Engineer: Which surface does the binder cover? The target is a BppU N-terminal domain-containing protein, and the binder is an 86-residue minibinder.

Target sequence: MKRALIQSVKVTPYTSEDAINREGFLSGILAVKVGSPSGSPTGMAVKLTITESDQQSTGYAPVKDKLVCVGNAPLDDAGVISVTTDAAGGELVNFDLDLVGLKQYIKVKVEISCSGGSTPSCEATAALALGDASEVPV

Starting binder: GINVKGFPSMYPFDNGDGTVTGVEFFFDKDNNFYAIVIDVDKETLEVVSDPQLFDADTGEELSYSLLSDKELEEFEQKAREVVANQ

Analyst: It covers a face made mostly of strands. The target's Val9, Val11, Ile29, Ala31, Leu92, Ala127 and Ala129 offer a nonpolar surface, accompanied by charged residues such as Lys33 and Asp132. All structures and outcomes here are computed predictions, with no binding measured.

Engineer: Is the F25W mutant a gain, a loss or neutral for binding?

Analyst: A predicted loss. Binder Phe25 lies against the target's Val11, Ile29, Ala31, Ala127 and Ala129. Tryptophan keeps these and adds Leu128, but binder Phe33 loses target Ala127. The larger ring may crowd its neighbour.

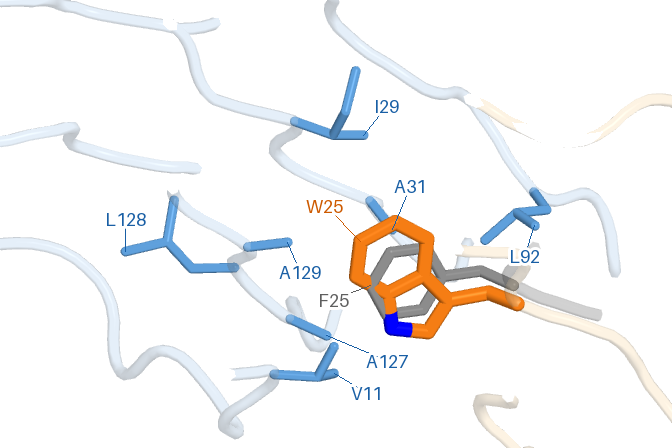
F25W, with the old side chain gray, the new one orange and target residues including Ile29, Ala31 and Ala127 blue. Throughout, dashed lines are the polar contacts of just the one model drawn; the text goes by what most predictions agree on, which may be fewer bonds.

Engineer: True or false: F33N would outperform the best design so far, still the starting binder.

Analyst: False, it is predicted to underperform badly. Binder Phe33 rests on the target's Ala31, Lys33, Leu92 and Ala127. With asparagine, the binder cannot be placed reliably, probably because a small polar amide cannot cover that patch.

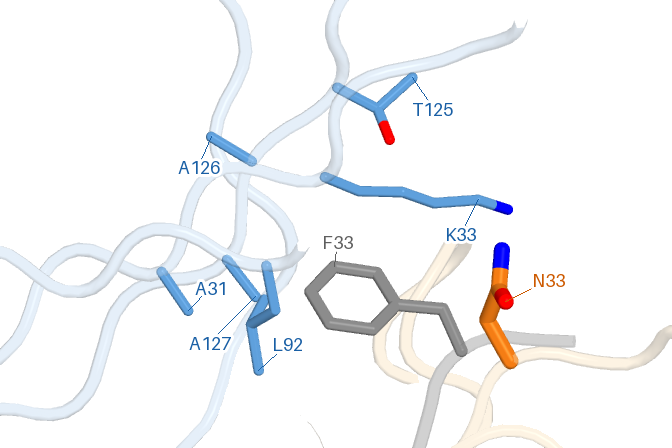
F33N overlaid on the earlier pose, near target Ala31, Lys33, Leu92 and Ala127.

Engineer: Your verdict on T58L: tighter, looser or the same?

Analyst: About the same, as modelled. Threonine and leucine in this binder loop both only graze target Pro13, so threonine stays.

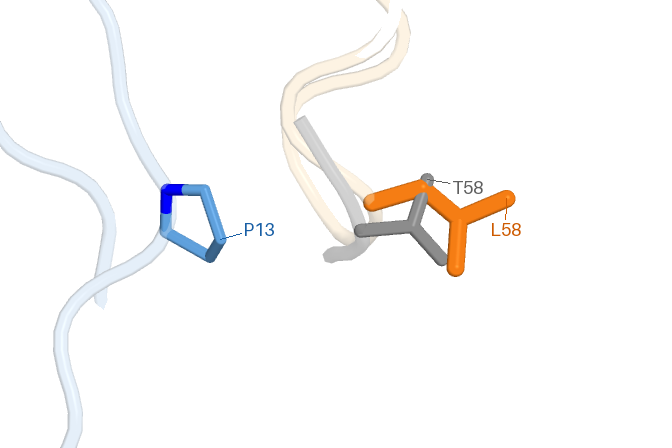
T58L beside target Pro13.

Engineer: How would you label D57E: gain, loss or neutral?

Analyst: A predicted gain, and it is carried forward. Binder Asp57, in a loop, forms a salt bridge with target Lys33. Glutamate instead leans on target Thr125, which binder Phe33 now also reaches. The charge is unchanged, so the extra length may be what helps.

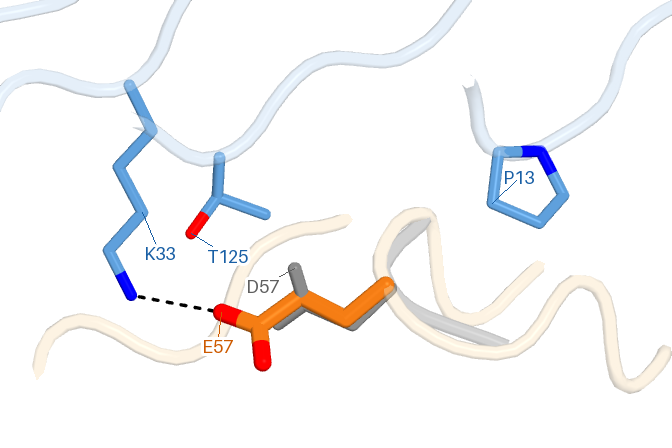
D57E with target Pro13, Lys33 and Thr125.

Engineer: True or false: F25H with F27R would beat the best design so far.

Analyst: False, the prediction is far worse, with no dependable binding arrangement. On the binder's second strand, Phe25 covers the patch around target Ile29, and Phe27 meets target Leu92. Polar or charged groups probably suit these surfaces poorly, though neither replacement can be blamed alone.

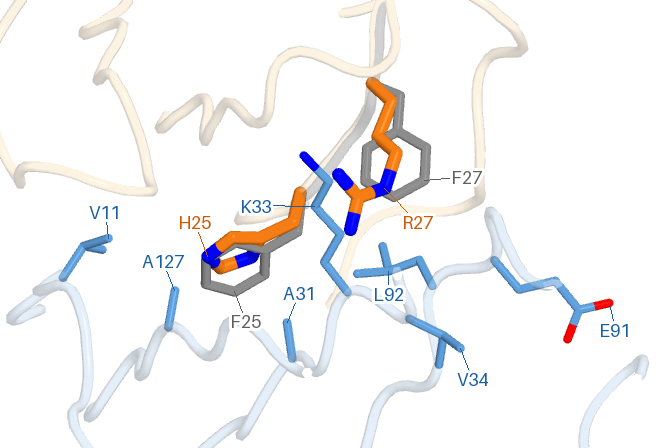
F25H and F27R overlaid on the earlier pose, near target Val11, Ala31, Glu91 and Leu92.

Engineer: Tighter, looser or the same for S9V with N31S?

Analyst: Much looser, by prediction, and the binder's placement becomes uncertain. Beforehand, its loop residue Ser9 just brushes target Asn94, while Asn31, on its third strand, has a backbone hydrogen bond to target Lys33. Either replacement might disturb the local backbone, but the contacts do not settle the cause.

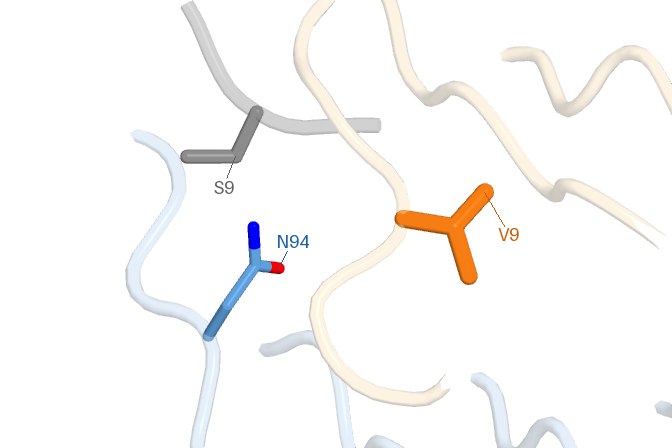
S9V overlaid on the earlier pose, beside target Asn94.

Engineer: Gain, loss or neutral for F13Q?

Analyst: A large predicted loss. Phe13, on the binder's first strand, spans the target's Val9, Ser27, Gly28, Ala129, Gly131 and Asp132. Glutamine touches Gly131 and hydrogen bonds to Ser27, but gives up the rest, and binder Asp14 loses its backbone bond to target Asp132. New contacts from binder Val23 and Phe54 do not compensate. A flat ring seems to suit this stretch of mostly small residues.

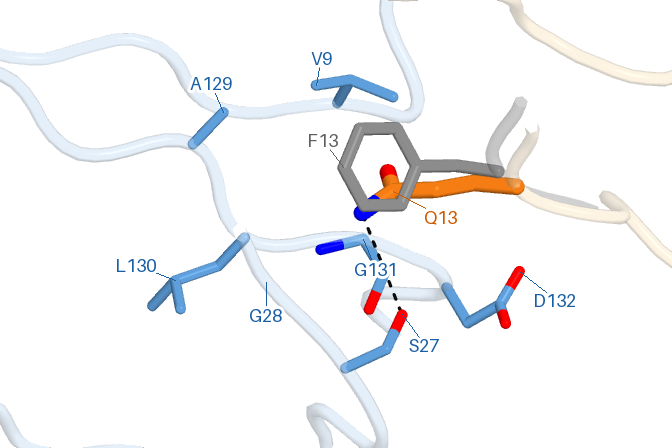
F13Q among target Val9, Ser27, Gly131 and Asp132.

Engineer: True or false: E57Y would outperform the best design so far.

Analyst: False, it is expected to fall far short. Binder Glu57 touches target Thr125, whereas tyrosine meets the target's Val11, Thr12, Pro13 and Ala127, with the binder sitting differently. The bulky ring may find its contacts at the expense of the overall fit.

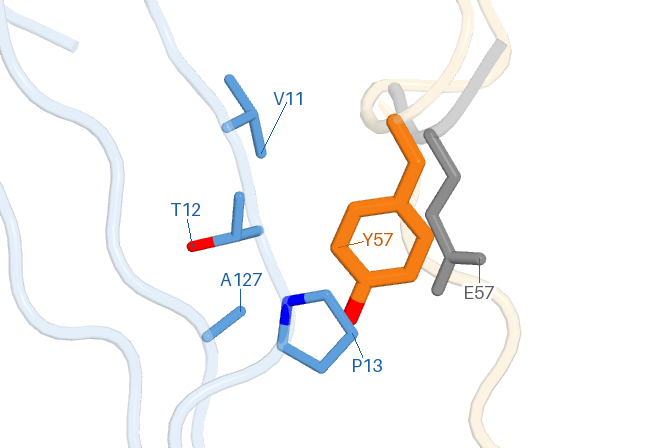
E57Y with the old binder overlaid on the new pose, near target Val11, Thr12, Pro13 and Ala127.

Engineer: What is the verdict on N15H with T58W?

Analyst: Looser predicted binding. Binder loop position 15 trades contact with target Ser8 for a hydrogen bond to the backbone of target Gln7. Binder Trp58, like threonine, hardly reaches target Pro13. Binder Pro8 and Phe33 even add contacts, so the interface does not explain the decline.

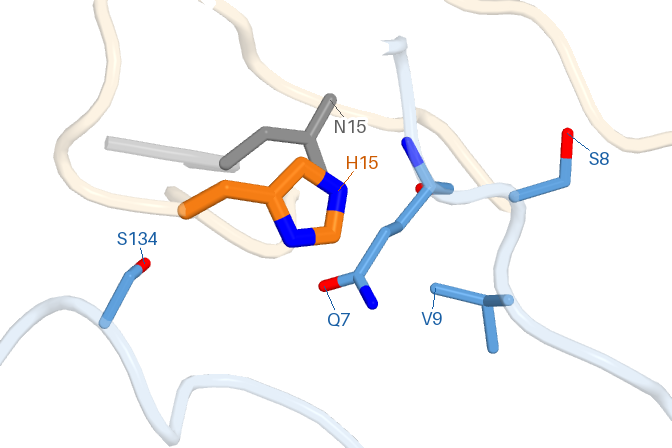
N15H near target Gln7, Ser8 and Val9.

Engineer: Label V37L with Q52R: gain, loss or neutral?

Analyst: A computed gain, and both are kept. Val37, on the binder's third strand, only skims target Val11, while the longer leucine settles against target Val9 and Val11. On the fourth strand, binder Gln52 has no lasting contact, while arginine hydrogen bonds to target Gln7. Binder Phe33 also picks up target Ala126. Added reach plausibly helps, but the credit cannot be divided.

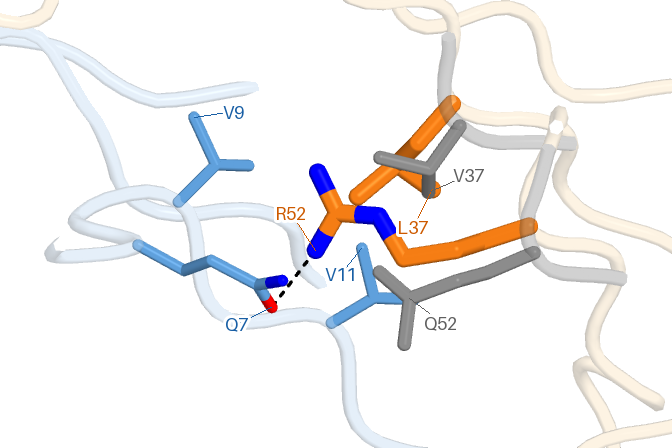
V37L and Q52R with target Gln7, Val9 and Val11.

Engineer: True or false: F27L would improve on that design.

Analyst: True, as predicted, making this the best design so far. Binder Phe27 contacts the target's Gly90, Glu91 and Leu92. Leucine exchanges Gly90 for target Lys33, and binder Lys5 gains a hydrogen bond to the Gly90 backbone. A smaller, branched nonpolar side chain may fit here more easily.

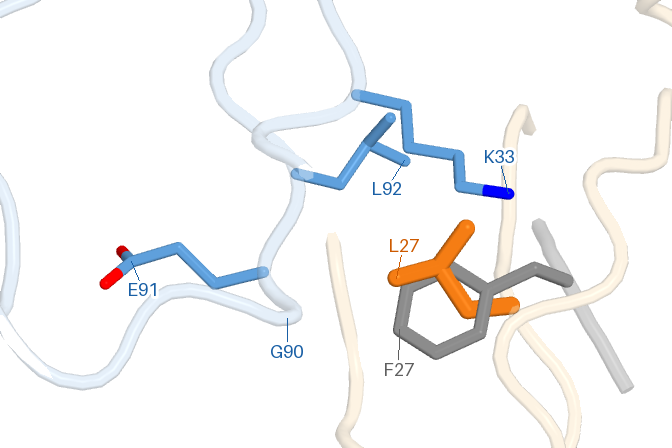
F27L with target Lys33, Gly90, Glu91 and Leu92.

Engineer: Tighter, looser or the same with K5Y?

Analyst: About the same in the prediction. Tyrosine in this binder loop drops the bond to target Gly90 and finds no consistent contact, suggesting that the bond contributes little. Lysine stays.

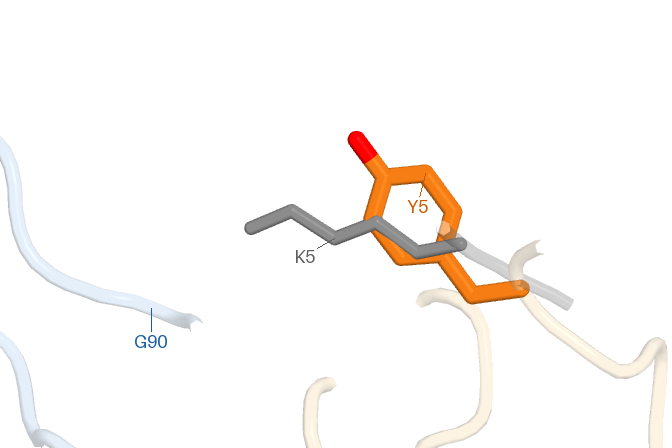
K5Y near target Gly90.

Engineer: Is L27Y a gain, a loss or neutral?

Analyst: A predicted loss. Tyrosine keeps the target's Lys33 and Leu92 but loses Glu91, and binder Lys5 loses its hydrogen bond. Since that bond seems dispensable, a poorer fit of the ring is the likelier cause.

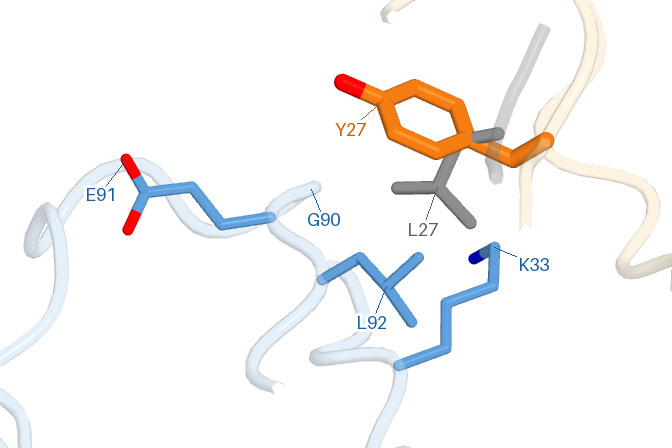
L27Y with target Lys33, Gly90, Glu91 and Leu92.

Engineer: True or false: N15Y would beat the best design so far.

Analyst: False, the two are predicted roughly to tie. Binder Asn15 lightly touches target Leu5 and Val9. Tyrosine lies against the target's Val9, Phe25 and Gly131 and hydrogen bonds to its Leu130 backbone. However, binder Phe13 loses target Ala129 and Asp132, so the effects may cancel. Asparagine stays.

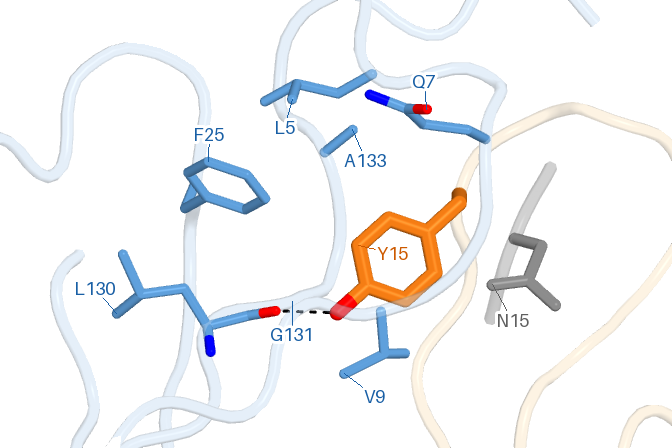
N15Y among target Val9, Phe25, Leu130 and Gly131.

Engineer: And your verdict on Y11A?

Analyst: Much the same modelled binding. Tyr11, on the binder's first strand, touches the target's Ile29, Asn94 and Asp96. Alanine retains only Ile29, and binder Phe13 loses target Ala129. The tyrosine ring apparently adds little despite its contacts, though it remains in the design.

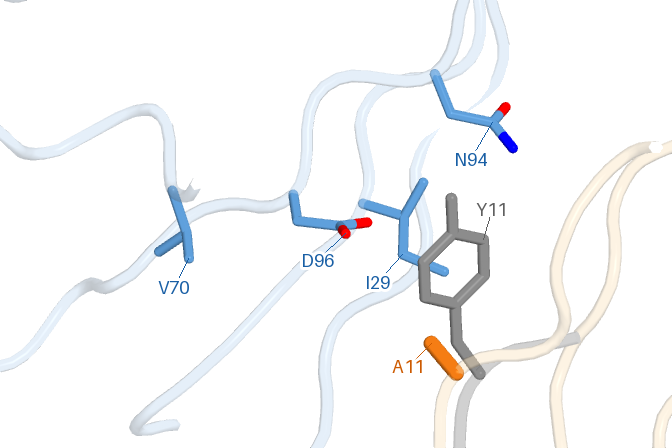
Y11A with target Ile29, Asn94 and Asp96.

Engineer: Gain, loss or neutral for L27F with A35M?

Analyst: A predicted loss. Binder Phe27 keeps leucine's partners. On the binder's third strand, Ala35 scarcely meets target Val11, while methionine presses against target Val11 and Thr12. Binder Phe54 gains contact with that valine, binder Phe25 loses it, and the Lys5 bond disappears. Phenylalanine already ranks below leucine at position 27, so methionine's own effect is unclear.

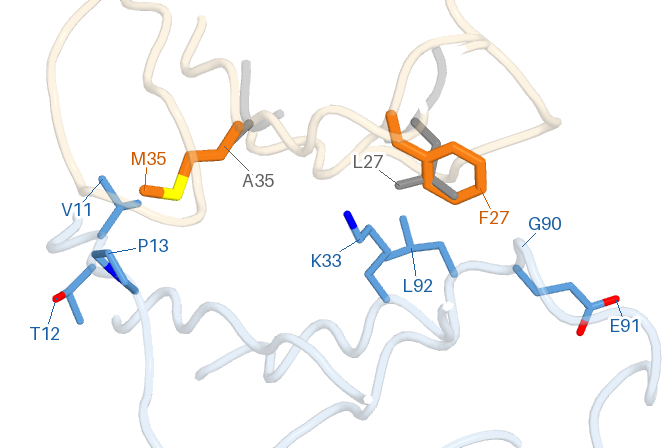
L27F and A35M with target Val11, Thr12, Lys33, Glu91 and Leu92.

Engineer: Which design ranks highest overall?

Analyst: The one carrying F27L, V37L, Q52R and D57E. It ranks far above the start, and its interface is predicted with confidence.

Final binder: GINVKGFPSMYPFDNGDGTVTGVEFFLDKDNNFYAILIDVDKETLEVVSDPRLFDAETGEELSYSLLSDKELEEFEQKAREVVANQ

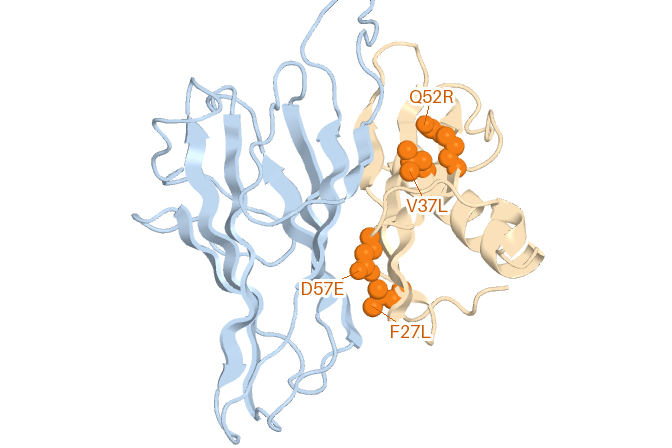
The whole final complex, with the target pale blue, the binder pale orange and side chains that differ from the start as orange spheres.

Engineer: So what does this target want from a binder?

Analyst: The predictions favor phenylalanines at binder positions 13, 25 and 33, covering the target's small, largely nonpolar residues. Backbone hydrogen bonds accompany them, from binder Asp14 to target Asp132 and from binder Asn31 to target Lys33. At binder position 27, leucine is favored over an aromatic ring, and at 57, glutamate over aspartate. Binder Leu37 and Arg52 are favored as a pair, though only the leucine appears among the final contacts.

The predictions argue against polar replacements at the core phenylalanines, tryptophan at binder position 25, tyrosine at 27 or 57, and the pairs S9V with N31S and N15H with T58W. The single replacements at binder positions 5, 11, 15 and 58 change little. An added contact is therefore best judged by what it does to the fit of the nonpolar core.